Substitutions in a minibinder against a NUDIX domain-containing protein from Halobacteria

Target sequence: MADNTEPFVGKITQKAILFGPDGDVLVTRVGDHWEPPGGTFEFGETLVGGLRRELREELDVDAAVGPPVEAGYGGWLDSETADPMVTLVYRCETDQRDVSLNHEHDDHEWVTPETAADRLTASLGERFSRAIERAAGLDDSEPFDAVDDPYAGTDETTAEGVLAELAAARAADGPEDLELE

Starting binder sequence: MIKTVRVEIEVGGQTFTQEQEVDVDDDPDDDDKFILAMVILIEVLLDRARAAAGVTKDDELEVRIIIS

Here is the predicted structure of the unmutated complex.
């Protein structure tokens, strides 16, 4: 595989594994492909703020943006332009089941996490199946509302403070020994 | 096993770079353990870029990721 030996150059896009109030996941359709909602990151925003904007624009929903559950940096291409993409995938939640699609999407459906995994894998590859498994495995007791902005409560020390805080949180729940240099 | 994740962000004619070592253990299928490192590095570099003189909200962003 060439993806680990050559530098990847691309744009950032963000996608949501969006859970509704009944625990179903929203998938959207463009043409004959299903995909999670989301879009291209615009530099003047925070990552969380950009994803919330996309969800409001595409679906007319307010969503809490939770932790990242997947990142793809090779083999993912923009469906319109074929440009290389760095894709960041977040667990998100909304209490709204009624959505209003914008003109970019042909259809939407709330489906079980298992069905979402099957559909998104068929369209976009196995990383989305893993993303949904990670998102669905998060404990309901954890406050997702406190993670709308991973920088919330962080002062101007931002880069280093956020990095240390995220690394500490993930060391407790995720891969061991992830450290900053 | 230790691998290095390096992220470069180019915006406003400036380049911002950071890298981090990631212990992927002995599971060769754990490339996904880079997820947290990539997201953290991207967020750190975006903060630096937003604070840099000469970089504006309208500048186009490119990201380069290197794993070694």
């Amino acid at each position: 595989m060439a993806d680990n030996t050559e530098p990847f150059v691309g744009k950032i896009t963000q996608k949501a594994i969006l859970f509704g109030p009944d625990g179903d996941v929203l998938v959207t359709r463009v043409g004959d492909h299903w995909e999670p909602p989301g879009g291209t990151f615009e530099f003047g925003e925070t990552l969380v703020g950009g994803l919330r904007r996309e969800l409001r624009e595409e679906l007319d929903v307010d969503a809490a943006v939770g932790p990242p559950v997947e990142a793809g940096y090779g083999g993912w291409l923009d469906s319109e332009t074929a440009d290389p993409m760095v894709t960041l995938v977040y667990r998100c939640e909304t209490d709204q089941r009624d959505v209003s699609l914008n003109h970019e999407h042909d259809d939407h459906e709330w489906v079980t996490p298992e069905t979402a995994a099957d559909r998104l894998t068929a369209s976009l590859g196995e990383r989305f199946s893993r993303a949904i498994e990670r998102a669905a495995g998060l404990d309901d007791s954890e406050p997702f509302d406190a993670v709308d902005d991973p920088y919330a409560g962080t002062d101007e020390t931002t880069a280093e403070g956020v990095l240390a805080e995220l690394a500490a949180a993930r060391a407790a729940d995720g891969p061991e020994d992830l450290e900053l240099e | 096993m230790i691998k290095t994740v390096r992220v470069e962000i180019e915006v406003g004619g400036q380049t911002f770079t950071q890298e981090q070592e990631v212990d992927v253990d002995d599971d060769p299928d754990d490339d996904d353990k880079f997820i947290l490192a990539m997201v953290i590095l991207i967020e750190v570099l975006l903060d630096r870029a937003r604070a840099a003189a000469g970089v504006t909200k309208d500048d186009e962003l490119e990201v380069r990721i290197i794993i070694s």

All structures and binding changes described here are computed from predicted interfaces, and none is measured.

1. Problem: With the starting binder as the template, what is the predicted verdict on E21D? Solution: Neutral. Binder Glu21 sits in the second strand and makes no lasting contact with the target. Aspartate keeps the negative charge on a shorter side chain and finds no steady partner either. The binder settles somewhat differently, but this position seems to have little to gain or lose from the exchange. The template is unchanged.

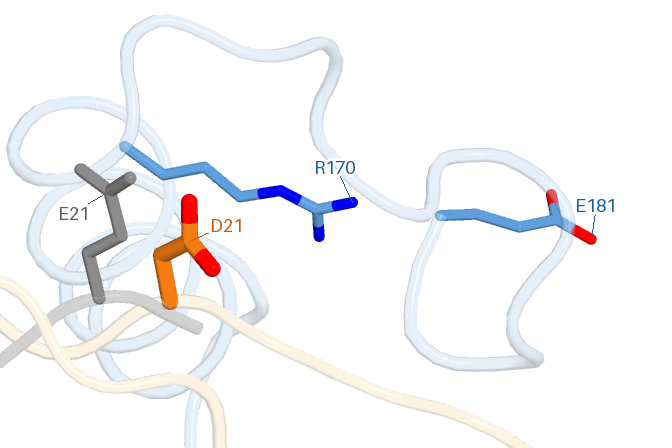
The E21D substitution, with the old side chain in gray, the new one in orange, and target Arg170 and Glu181 in blue. These views use one predicted model apiece and draw its polar contacts as dashes; a bond that most other predictions lack is treated as absent in the text.

2. Problem: Is I42F expected to be a help, a hindrance, or neither for binding the target? Solution: Neither, really. Ile42, in the binder's helix, rests against target Leu47 and Leu88. Phenylalanine keeps Leu88 and trades Leu47 for target Ile12 and Val86 as the binder moves. This hydrophobic patch appears to accept a branched or an aromatic side chain, with one set of nonpolar contacts worth about as much as the other. The template keeps Ile42.

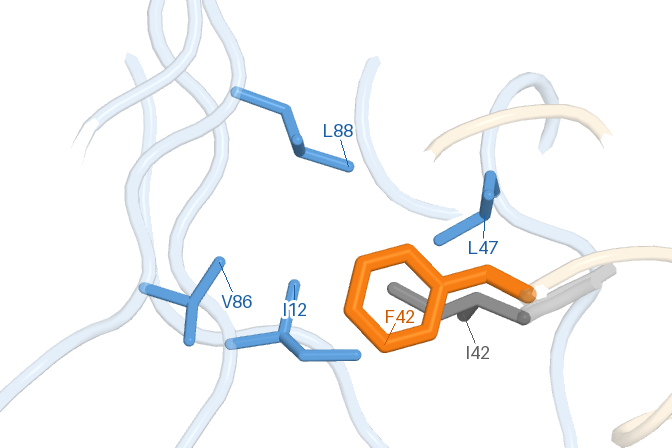
The I42F substitution, shown with target Ile12, Leu47, Val86 and Leu88.

3. Problem: Is predicted binding gained or reduced with I40M and K57Y together? Solution: Neither; it is about the same. In the binder's helix, Ile40 meets target Leu163 and Leu166, and the longer methionine also reaches Tyr151 and Val162. In a binder loop, Lys57 only grazes target Phe43 and Gly44, whereas tyrosine lies against both and against Leu180. The binder repositions, and the contacts do not explain why this wider coverage brings no benefit. Neither substitution is kept.

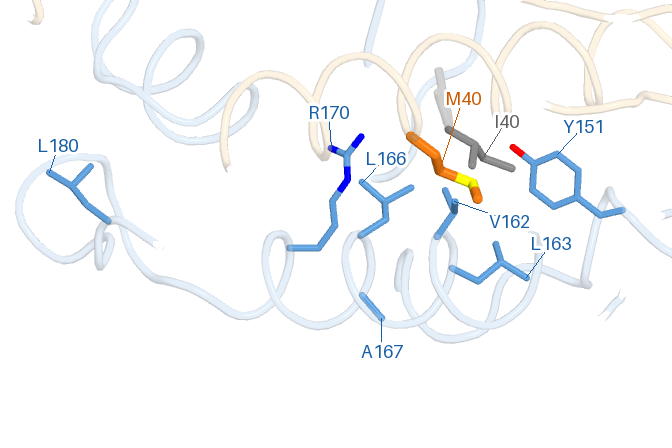
The I40M substitution, among target residues including Tyr151, Val162, Leu163 and Leu166.

4. Problem: Does V55I weaken or strengthen the binder's modelled grip on the target? Solution: Neither, the grip is essentially unchanged. Val55, in a binder loop, leans on target Phe43. Isoleucine does the same from an adjusted binder placement. Both are branched hydrophobic residues suited to an aromatic ring, and the extra carbon reaches no new partner, which may be why it adds nothing. The template keeps Val55.

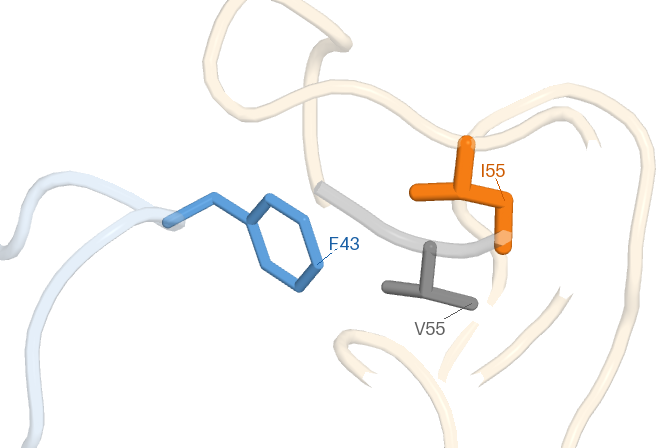
The V55I substitution beside target Phe43.

5. Problem: Which tag fits the prediction for the mutant with T56K and L61P: better, worse or tie? Solution: Tie. Binder loop position 56 only brushes target Phe43, whether it holds threonine or lysine. Binder Leu61, just before the third strand, contacts target Ile12, Phe41 and Phe43, while the more compact proline holds the two rings and gives up Ile12. As the binder resettles, its Ile35 loses target Ala71 and gains Arg134. These exchanges may roughly cancel, and the template stays as it is.

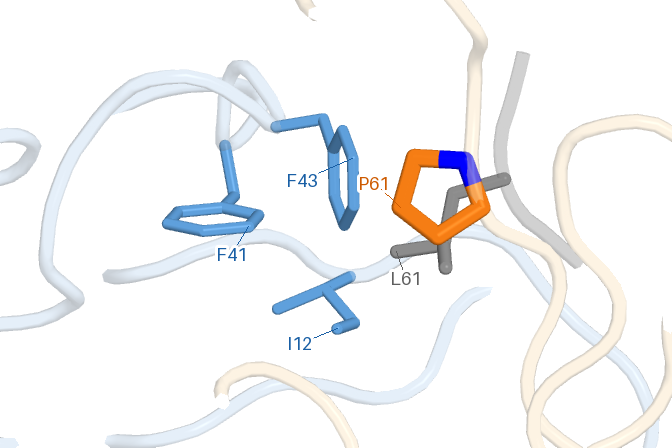
The L61P substitution, shown with target Ile12, Phe41 and Phe43.

6. Problem: Is the mutant with E43S and L61P predicted to bind less or more avidly than the template? Solution: More avidly. Glu43 of the binder's helix lies against target Leu47, whereas serine makes only glancing contact with Leu47, Tyr151 and Ala152. Binder Pro61 again keeps target Phe41 and Phe43 and loses Ile12. In the new arrangement, binder Leu46 picks up target Ile12, binder Ile35 meets target Arg134, and binder Arg48 forms a salt bridge with target Glu156. Since L61P gives only a tie alongside T56K, removing a charge from beside the nonpolar Leu47 is a plausible cause, but neither substitution is tested alone. This mutant becomes the template.

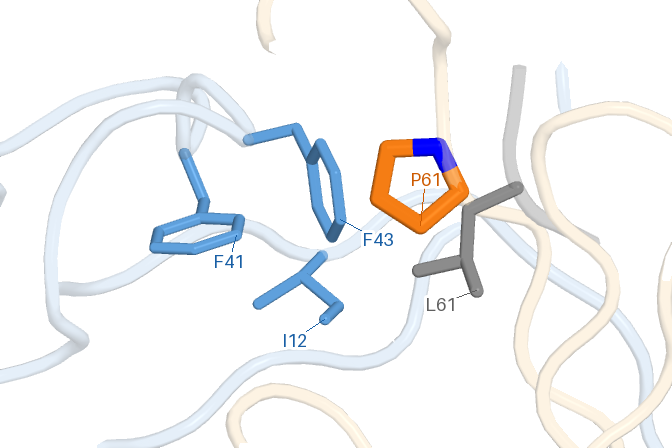
The L61P substitution in the mutant that also carries E43S, with target Ile12, Phe41 and Phe43.

7. Problem: What is the computed verdict on D25P with D29N? Solution: Detrimental. Both positions lie in a binder loop. Residue 25 has no stable target partner before or after. Asp29 lightly touches target Arg130, while Asn29 makes a backbone hydrogen bond to target Arg134, and binder Val39 gains target Leu88. The contacts alone do not account for the decline. Removing negative charge near the arginines may be costly, or proline may strain the loop, but the two effects cannot be separated. Both aspartates stay in the template.

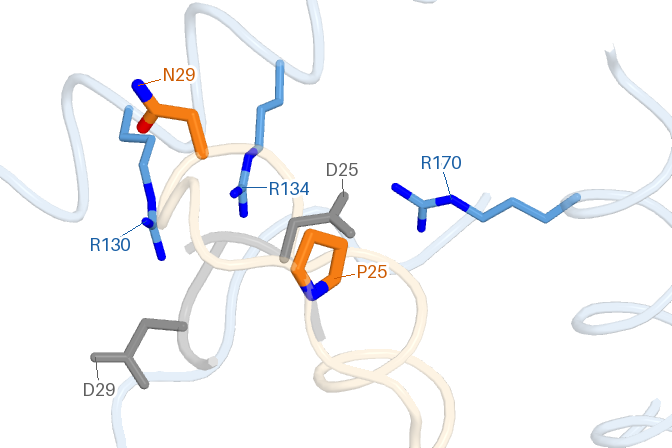
The D29N and D25P substitutions, with the old binder overlaid on the new pose and target Arg130, Arg134 and Arg170 drawn.

8. Problem: Would you expect V11I to be a help, a hindrance, or neither for binding? Solution: A large hindrance, in the prediction. Val11, in the binder's first strand, touches target Phe43, but isoleucine makes no consistent target contact. Binder Leu46 also loses target Ile12, although binder Val39 gains target Leu88. A larger residue losing contact suggests a tight space, where even one extra carbon disturbs the hydrophobic group around target Phe43. The template keeps Val11.

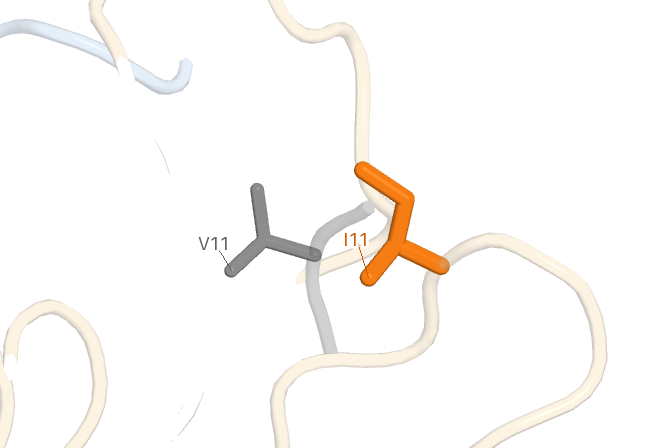
The V11I substitution, with the old binder overlaid on the new pose and no target residue near enough to draw.

9. Problem: Is modelled binding gained or reduced with R64E? Solution: Greatly reduced. Arg64, in the binder's third strand, lies across target Pro7 and Val9, while glutamate keeps only Val9. Next door, binder Ile65 loses its backbone hydrogen bond with target Phe8. Binder Pro61 and Ile35 also part from target Phe41 and Arg134, respectively, and a new contact from binder Val39 to target Leu88 does not compensate. Arginine's long side chain may steady the pairing between binder and target strands, though the charge reversal could matter too. The template keeps Arg64.

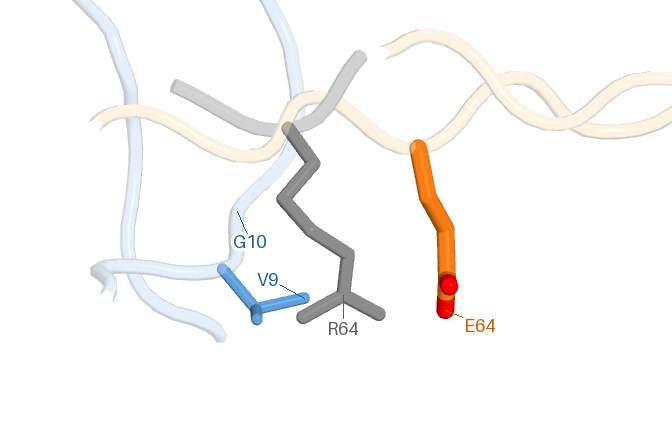
The R64E substitution, with the old binder overlaid on the new pose and target Val9 and Gly10 drawn.

10. Problem: Do A49V and R64N together weaken or strengthen the predicted grip? Solution: They weaken it greatly. Binder helix position 49 contacts target Phe43 as either alanine or valine. Binder Arg64 rests on target Pro7 and Val9, but the shorter asparagine only skims Pro7, Phe8 and Val9. The binder moves, and its Ile35, Ile40 and Leu46 lose target Arg134, Leu163 and Ile12, respectively. Lost reach at position 64 would agree with the R64E result, but added bulk at 49 could also contribute. Neither substitution is kept.

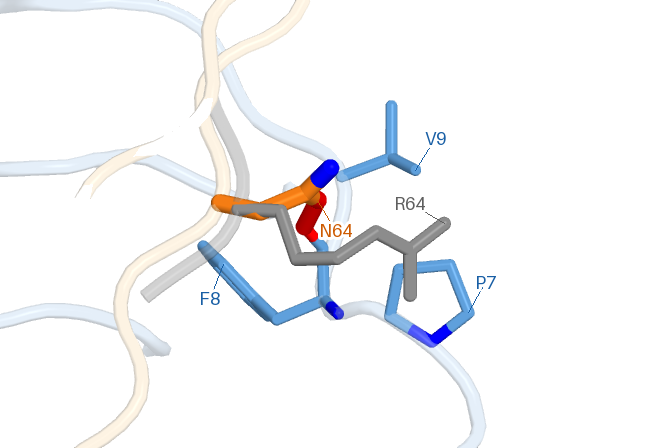
The R64N substitution, with the old binder overlaid on the new pose and target Pro7, Phe8 and Val9 drawn.

11. Problem: How should the prediction for the E62I mutant be tagged: better, worse or tie? Solution: Better. Glu62, in the binder's third strand, contacts target Val9, whereas isoleucine lies along target Lys11. Isoleucine favors strand conformations and suits the hydrocarbon stem of a lysine, which may help the strands pair. The binder also reseats, so that its Lys3 forms a salt bridge with target Asp3, its Gln18 meets target Tyr151, and its Gln20 hydrogen-bonds to that tyrosine. Binder Arg48 loses its bridge to target Glu156. Some of the benefit may therefore arise far from the substitution. E62I joins E43S and L61P in the template.

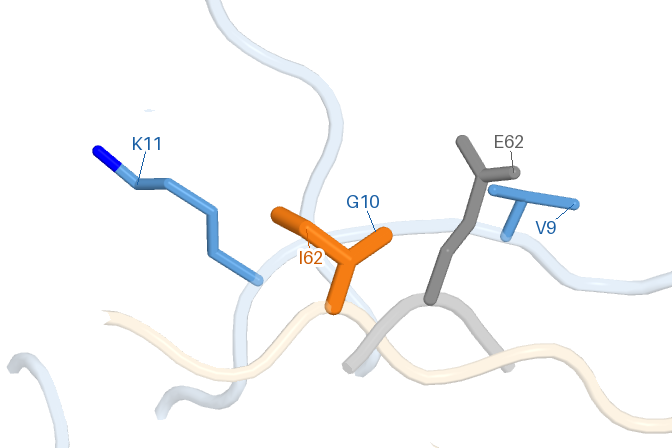
The E62I substitution, shown with target Val9, Gly10 and Lys11.

12. Problem: Is the mutant with A49V alone expected to bind less or more avidly than the template? Solution: Much less avidly. Valine in the binder's helix still touches target Phe43, as alanine does, but the binder is displaced. Its Val11 loses that same ring, and its Gln18 contact and Gln20 hydrogen bond with target Tyr151 disappear. Here A49V is harmful without any change at position 64. As with V11I, the likely reason is crowding near target Phe43. The template keeps Ala49.

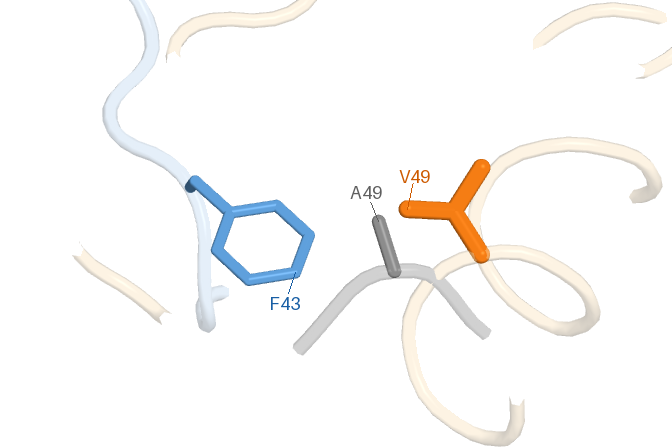
The A49V substitution beside target Phe43.

13. Problem: What is the predicted verdict on D31E? Solution: Neutral. Asp31, early in the binder's helix, forms salt bridges with target Arg130 and Arg134. The longer glutamate keeps the Arg134 bridge and touches target Met1, but comes near the like charge of target Glu70. Elsewhere, binder Ile65 gains a backbone hydrogen bond to target Asn4, and binder Arg48 loses a bridge to target Asp149. With the negative charge preserved, gains and losses seem to balance. The template keeps Asp31.

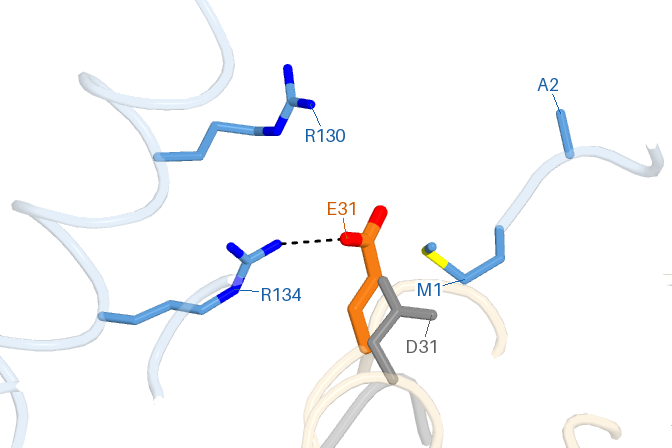
The D31E substitution, shown with target Met1, Ala2, Arg130 and Arg134.

14. Problem: Is I35E a help, a hindrance, or neither for computed binding? Solution: A hindrance. Ile35 of the binder's helix nestles against target Pro68, Val69, Glu70 and Arg134. Glutamate instead touches Ala71 and forms salt bridges with Arg130 and Arg134, while sitting close to the negative Glu70. Binder Met38 and Ile65 gain target Tyr73, and binder Arg50 gains target Thr46, but the links from binder Lys3 to target Asp3 and from binder Gln18 and Gln20 to target Tyr151 are lost. The new bridges apparently cannot repay the lost contacts and the repulsion. The template keeps Ile35.

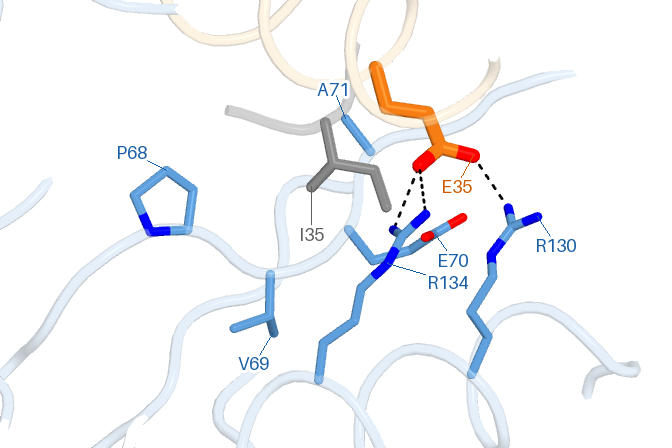
The I35E substitution, shown with target Pro68, Val69, Glu70, Ala71, Arg130 and Arg134.

15. Problem: Is predicted binding gained or reduced with Q20F and V44I? Solution: Reduced. Gln20, in the binder's second strand, hydrogen-bonds to target Tyr151 and the backbone of Glu160, and lies against Ala159, Glu160 and Leu163. Phenylalanine cannot make those bonds and contacts only Leu163 and Leu166. In the binder's helix, Val44 meets target Asp149, Pro150 and Tyr151, whereas isoleucine meets Thr154 and Ala159. As the binder moves, its Val39, Ile40 and Ser43 engage target Tyr151, but its Gln18 loses that residue, and its Lys3 and Asp31 lose bridges to target Asp3 and Arg130. The lost polar contacts may explain the decline, though either substitution could be responsible. Neither is kept.

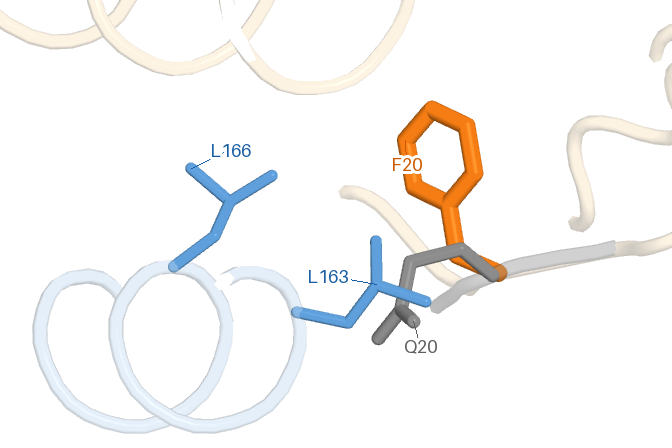
The Q20F substitution, with the old binder overlaid on the new pose and target Leu163 and Leu166 drawn.

The best design overall is mutant 11, which carries E43S, L61P and E62I. It is predicted to bind far better than the starting binder, and its interface is modelled with confidence.

Final binder sequence: MIKTVRVEIEVGGQTFTQEQEVDVDDDPDDDDKFILAMVILISVLLDRARAAAGVTKDDEPIVRIIIS

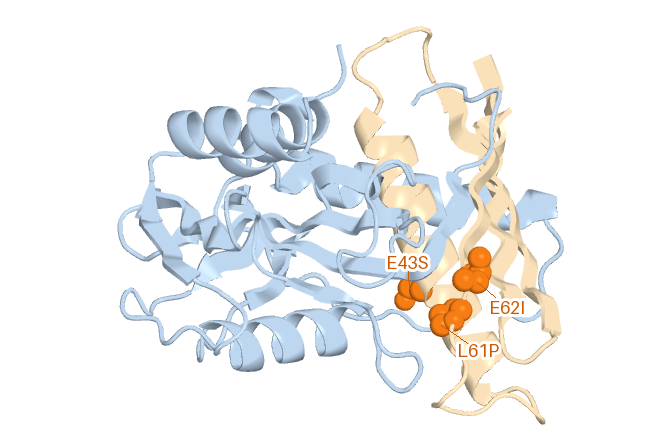
The whole final complex, with the target in pale blue, the binder in pale orange, and the side chains changed by E43S, L61P and E62I as orange spheres.

The predictions favor a binder that pairs a strand with the target and fits hydrophobic residues closely around target Phe43. In the strand, binder Val63 and Ile65 make backbone hydrogen bonds with target Gly10 and Phe8. Position 62 does better with isoleucine than glutamate, and position 64 does best with the long arginine. Target Phe43 is surrounded by binder Val11, Leu46, Ala49, Arg50, Val55 and Pro61. Valine at 11 and alanine at 49 appear to fill the available room, while position 55 tolerates isoleucine. Proline at 61 is favored in combination with a small, uncharged serine at binder position 43.

Along the binder's helix, the predictions favor hydrophobic Ile35 against target Pro68 and Val69, and accept isoleucine or phenylalanine at 42 against target Leu88. Acidic binder residues at 31 and 32 complement the patch formed by target Arg130 and Arg134, while binder Gln18, Gln20 and Val44 engage target Tyr151. The changes to avoid are extra bulk at binder positions 11 and 49, glutamate at 35 or 64, and the pairs D25P with D29N, A49V with R64N, and Q20F with V44I. Extra contacts or salt bridges alone do not ensure better predicted binding, especially when making them disturbs the fit elsewhere.